A binder for this site on a DUF6471 domain-containing protein from Bacteroidota faces a mixed chemical problem: nonpolar helical surfaces lie beside a strand bearing acidic side chains and polar backbone groups. All structures and binding effects here come from computation, not measurement.

Target sequence: MKPWNEYIKRKLKSEMVKRGISNDELVQRLDRIGVEMSKSSLVNKISRGSFSAAFLIQCLYVIGCHEIEIEEPLSMVAENPVKYKKSKKKS

Starting minibinder, 66 residues: MEELIARLNNVDDRIVDREFMRSARANGGRVHFHEAVVAALAASGEISEEEAEELIREERRARRAS

Every replacement is in the binder. Each round is compared with the working design, the best so far, which begins as the starting minibinder and changes only when a variant improves on it.

## Round 1

Is F20L with R30Y expected to enhance or reduce affinity?

Prediction: Reduce it. Leu20 keeps the phenylalanine's contacts with target Trp4 and Ile57 but loses Ala53, Leu56 and Ile68. Tyr30 still touches target Glu69 but cannot form arginine's salt bridge. Either loss could be responsible.

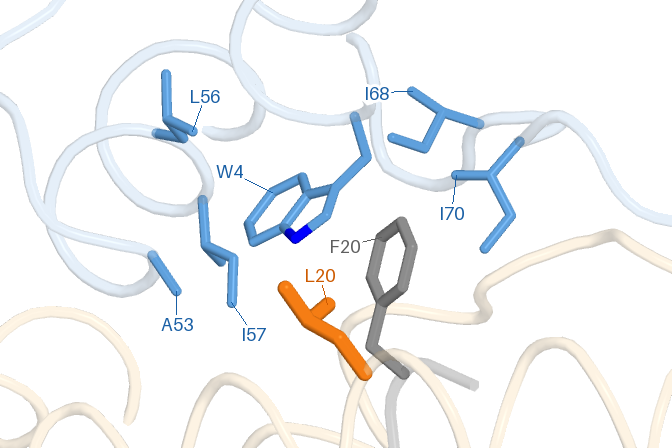
F20L, with the old side chain gray and the new orange, among target residues in blue, including Trp4, Ala53 and Ile57. These views use one predicted model apiece and draw its polar contacts as dashes; only those that persist from model to model count as bonds in the text.

## Round 2

Is binding lost with N9H and F33Y?

Prediction: Yes, modelled binding declines. In the binder's first helix, His9 gives up hydrogen bonds to target Gln58 and the Ile33 backbone. In the third, Tyr33 gains hydrogen bonds to the backbone of target Tyr61 and Cys65, but loses Glu67, Ile68 and the backbone pairing with His66.

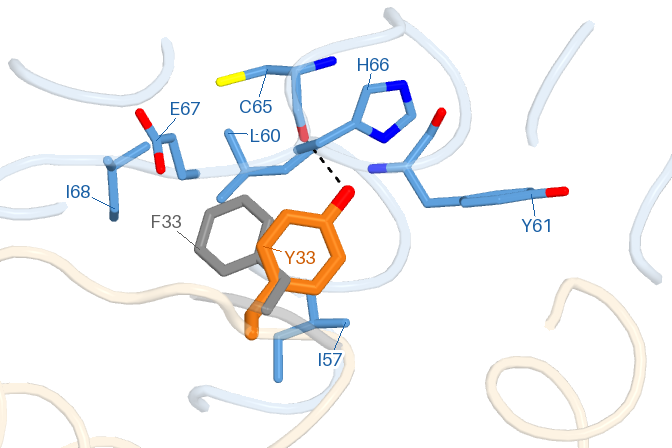
F33Y beside target Tyr61, Cys65 and His66.

## Round 3

Would a variant with F20W and H32R outcompete the working design?

Prediction: No, it would plausibly lose by a wide margin. Trp20 reaches target Ile70 but leaves Trp4 and Ala53, suggesting that the larger ring sits differently. Arg32 turns a hydrogen bond with target Glu67 into a salt bridge, which does not rescue the pair.

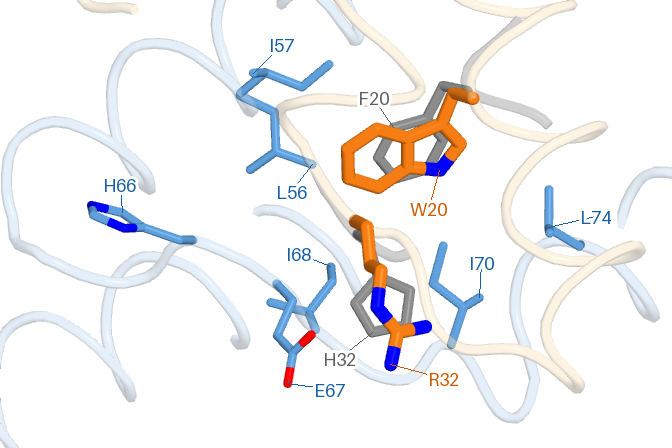
F20W and H32R near target Ile57, Glu67 and Ile70.

## Round 4

Do D13G and F33S damage the interface?

Prediction: Yes, computed binding suffers greatly. The variant cannot be placed reliably on the target, so its contacts are unknown. Glycine removes the side chain that met target Ser52, and small, polar serine presumably cannot cover target Ile57, Leu60 and Ile68 as phenylalanine does.

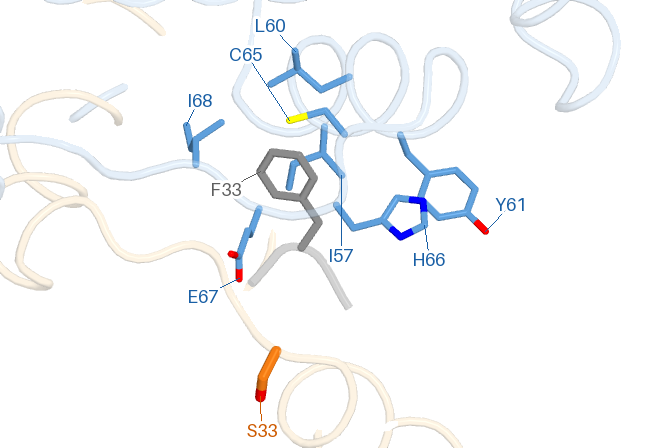
F33S, laid onto the earlier design's pose, near target Ile57, Leu60 and Ile68.

## Round 5

Do D13E and G29R raise binding?

Prediction: They don't; modelled binding is flat. Glu13 rests against target Ser52 as aspartate does. In the binder's loop, Arg29 preserves the backbone pairing with target Ile70, adds a hydrogen bond there and reaches Leu74. Extra contacts need not bring a gain.

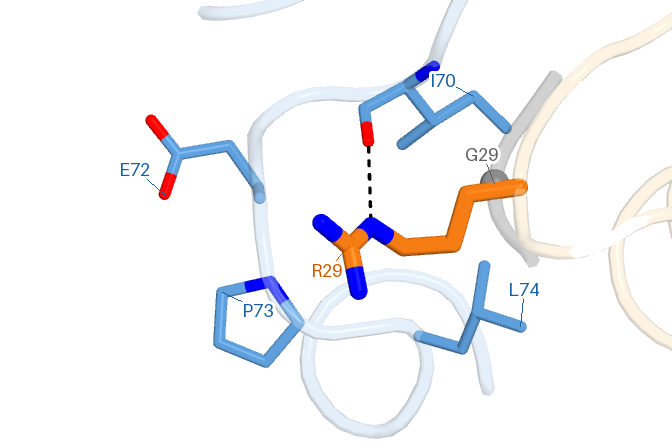
G29R beside target Ile70 and Leu74.

## Round 6

Is the L8Y variant a tighter or looser binder than the working design?

Prediction: Looser. Leu8, in the binder's first helix, touches target Ala54, and tyrosine extends to Ile57 and Gln58. Meanwhile, binder Phe20 loses target Leu56 and binder Val37 loses target Ile57, so the ring may crowd its neighbours.

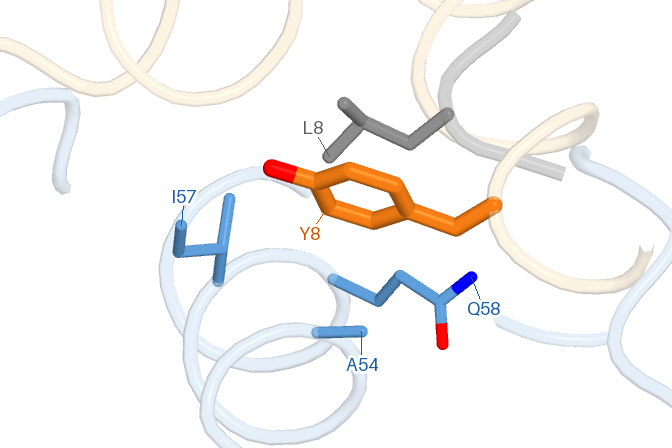
L8Y with target Ala54, Ile57 and Gln58.

## Round 7

Are A6I and V31P expected to enhance or reduce affinity?

Prediction: Reduce it. Ile6 keeps alanine's contact with target Ile33. Pro31 touches target Ile70 but, lacking an amide hydrogen, loses the binder strand's backbone bond to target Ile68. Binder His32 also loses its bond to target Glu67. Disrupted strand pairing is a likely cause.

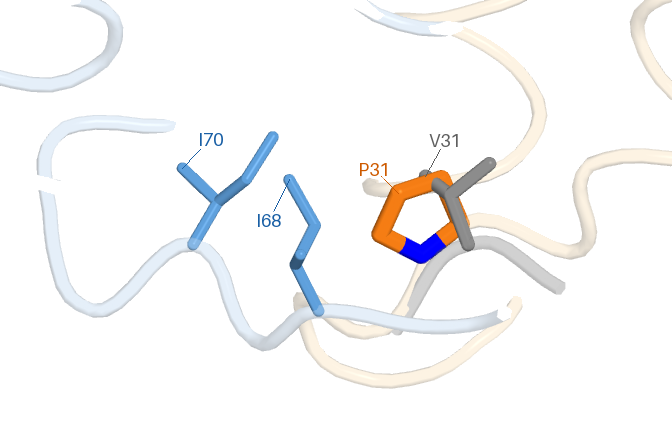
V31P next to target Ile68 and Ile70.

## Round 8

Is binding lost with F33L?

Prediction: No, it is expected to hold. Leucine gives up target Ile57, Cys65, Glu67 and Ile68, yet retains Leu60 and the backbone pairing with His66. A smaller nonpolar side chain apparently suffices. With no gain, the working design keeps Phe33.

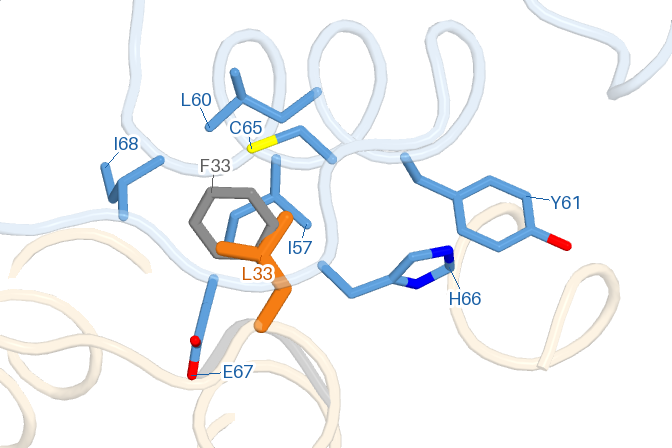
F33L near target Ile57, Leu60 and His66.

## Round 9

Would a variant with S23H and A36V outcompete the working design?

Prediction: Yes, plausibly it would. In the binder's third helix, Val36 reaches target Ile57, which alanine does not, taking over from binder Val37. Position 23 makes no lasting target contact either way. Better nonpolar packing may explain the gain, though neither replacement is tested alone. Both are carried forward.

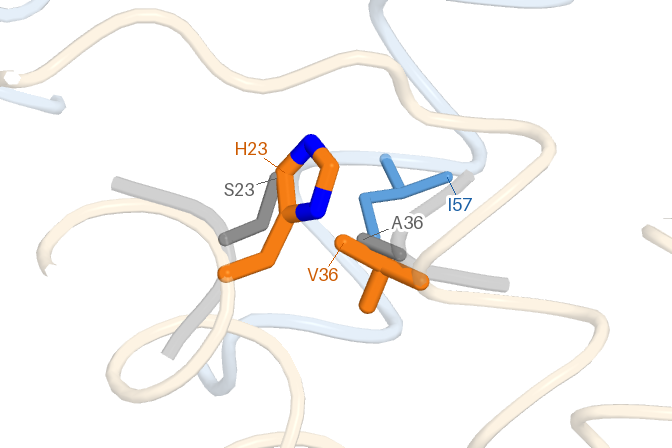
A36V and S23H, shown with target Ile57.

## Round 10

Does F33W damage the interface?

Prediction: Yes, modelled binding suffers. Tryptophan adds target Tyr61 but loses Glu67 and Ile68, and other hydrogen bonds replace the backbone pairing with His66. The resemblance to binder Tyr33 suggests that this spot poorly accommodates rings larger than phenylalanine's.

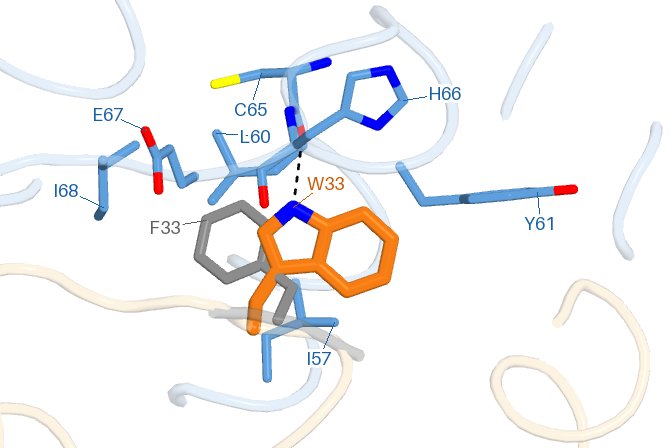
F33W among target Leu60, Tyr61, Cys65 and His66.

## Round 11

Do R14E and V31Y raise binding?

Prediction: They don't; they lower computed binding sharply. Glu14 loses arginine's hydrogen bond to target Tyr84. Tyr31 keeps its backbone bond and adds packing against target Ile68, but binder Phe20 loses target Ile57 and Ile70. The tyrosine may be displacing that ring.

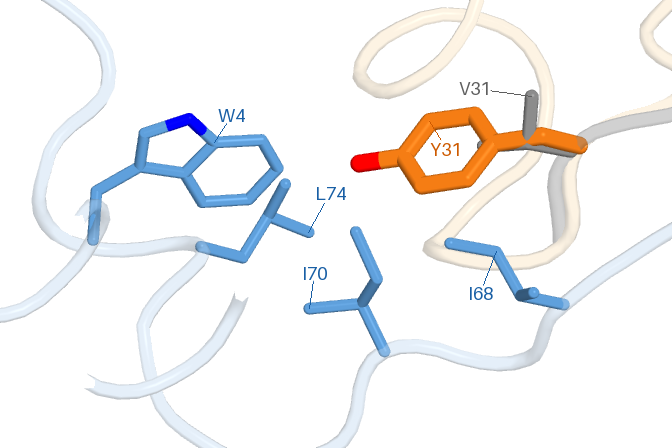
V31Y near target Trp4, Ile68 and Ile70.

## Round 12

Do F20Y and G29F make a tighter or looser binder?

Prediction: Much looser. Tyr20 retains only target Ala53, losing Trp4, Leu56, Ile57 and Ile70, perhaps because a hydroxyl is costly to bury among them. Phe29 keeps the backbone bond to target Ile70 and adds contact with Pro73; its share in the outcome is unknown.

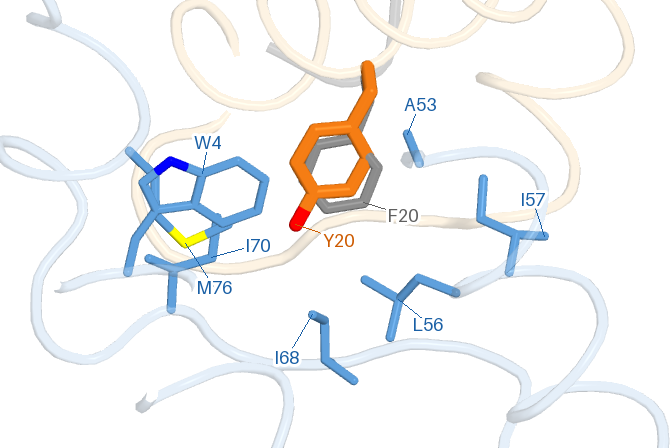
F20Y with target Trp4, Ala53, Leu56 and Ile57.

## Round 13

Are M21A and H32Y expected to enhance or reduce affinity?

Prediction: Enhance it. In the binder's second helix, Met21 lies against target Val77, which alanine only grazes. On the binder's strand, Tyr32 exchanges a hydrogen bond to target Glu67 for packing against it. These contacts do not readily explain the gain. Both replacements join the working design.

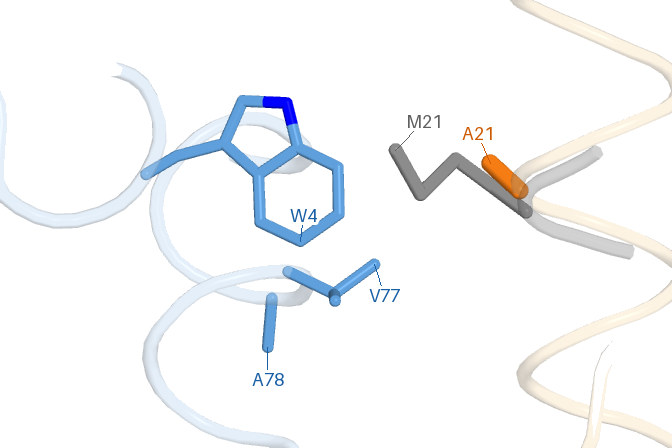
M21A near target Trp4, Val77 and Ala78.

## Round 14

Is binding lost with E59I?

Prediction: No, modelled binding improves. Neither side chain at this position in the binder's fourth helix contacts the target consistently. Elsewhere, binder His34 takes over from binder Met1 in touching target Tyr61. The effect is presumably indirect, and Ile59 is kept.

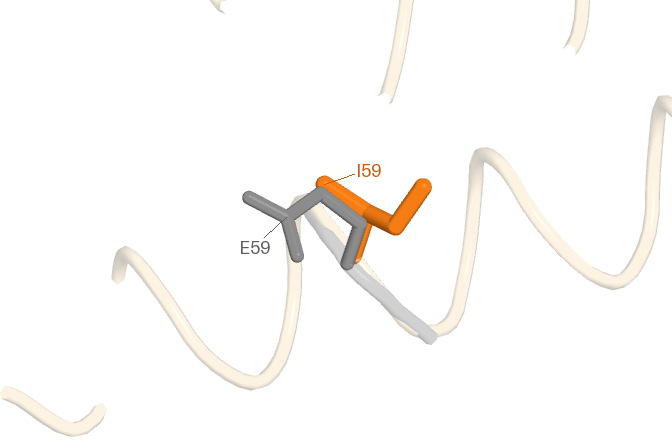
E59I, with no target residue close enough to draw.

## Round 15

Would a variant with F20N and R30V outcompete the working design?

Prediction: No, it would plausibly fall far behind. Polar Asn20 touches only target Ala53, abandoning a nonpolar patch that includes Trp4, Ile57 and Val77. Val30 stays against target Glu69 but forfeits the salt bridges to it and Glu67. Both losses may contribute.

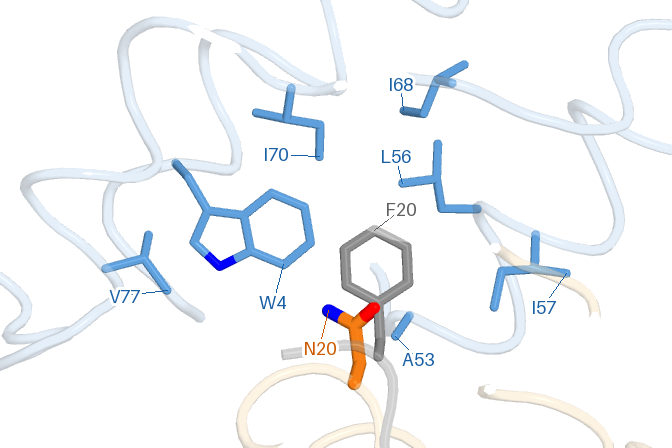
F20N among target Trp4, Ala53, Ile57 and Val77.

## Round 16

Do R30K and V31L damage the interface?

Prediction: Yes, binding is expected to suffer badly. Lys30 keeps the salt bridge to target Glu67 but not to Glu69. Leu31 holds its backbone bond and adds packing with target Ile68, while binder Phe20 loses target Ile70, as it does with V31Y. Even conservative replacements may upset a close fit.

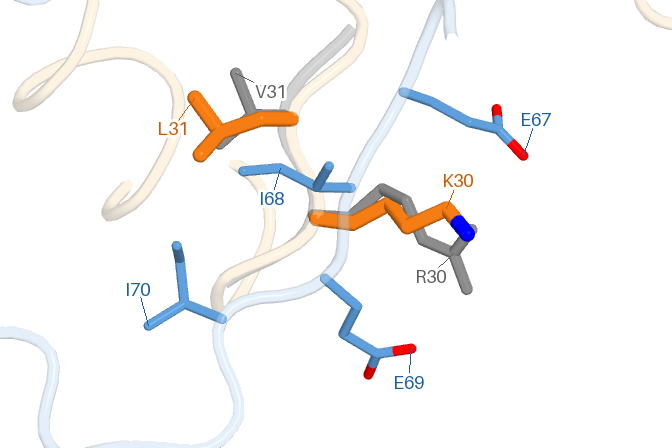
V31L and R30K along target Glu67, Ile68, Glu69 and Ile70.

## The resulting design

The best design carries M21A, S23H, H32Y, A36V and E59I. It is predicted to bind far better than the start, with a confidently modelled interface.

Final sequence: MEELIARLNNVDDRIVDREFARHARANGGRVYFHEVVVAALAASGEISEEEAEELIREIRRARRAS

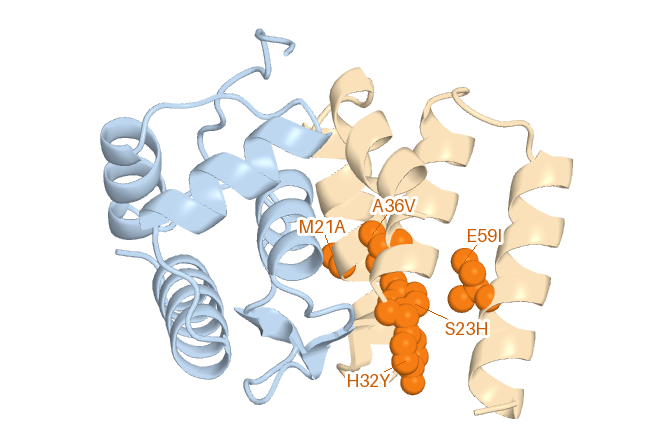
The final complex, with the target pale blue, the binder pale orange and side chains that differ from the start as orange spheres.

## What this target wants

The predictions favor closely fitted nonpolar side chains. Binder Phe20 covers the patch around target Trp4, Leu56 and Ile57, and every alternative tried fares worse, though always alongside another replacement. Binder position 33 suits phenylalanine or leucine against target Leu60, and valine at binder position 36 reaches target Ile57.

They also favor backbone pairing from binder positions 29, 31 and 33 to target Ile70, Ile68 and His66. Along this stretch, the preferred binder has compact Val31, Arg30 bridging target Glu67 and Glu69, and Tyr32, which arrives together with Ala21. It retains the hydrogen bonds of its Asn9 and, away from the interface, benefits from Ile59.

In the binder, the predictions argue against tyrosine at 8 and tryptophan at 33. Paired replacements also caution against serine or tyrosine at 33, proline or added bulk at 31, and giving up arginine at 30.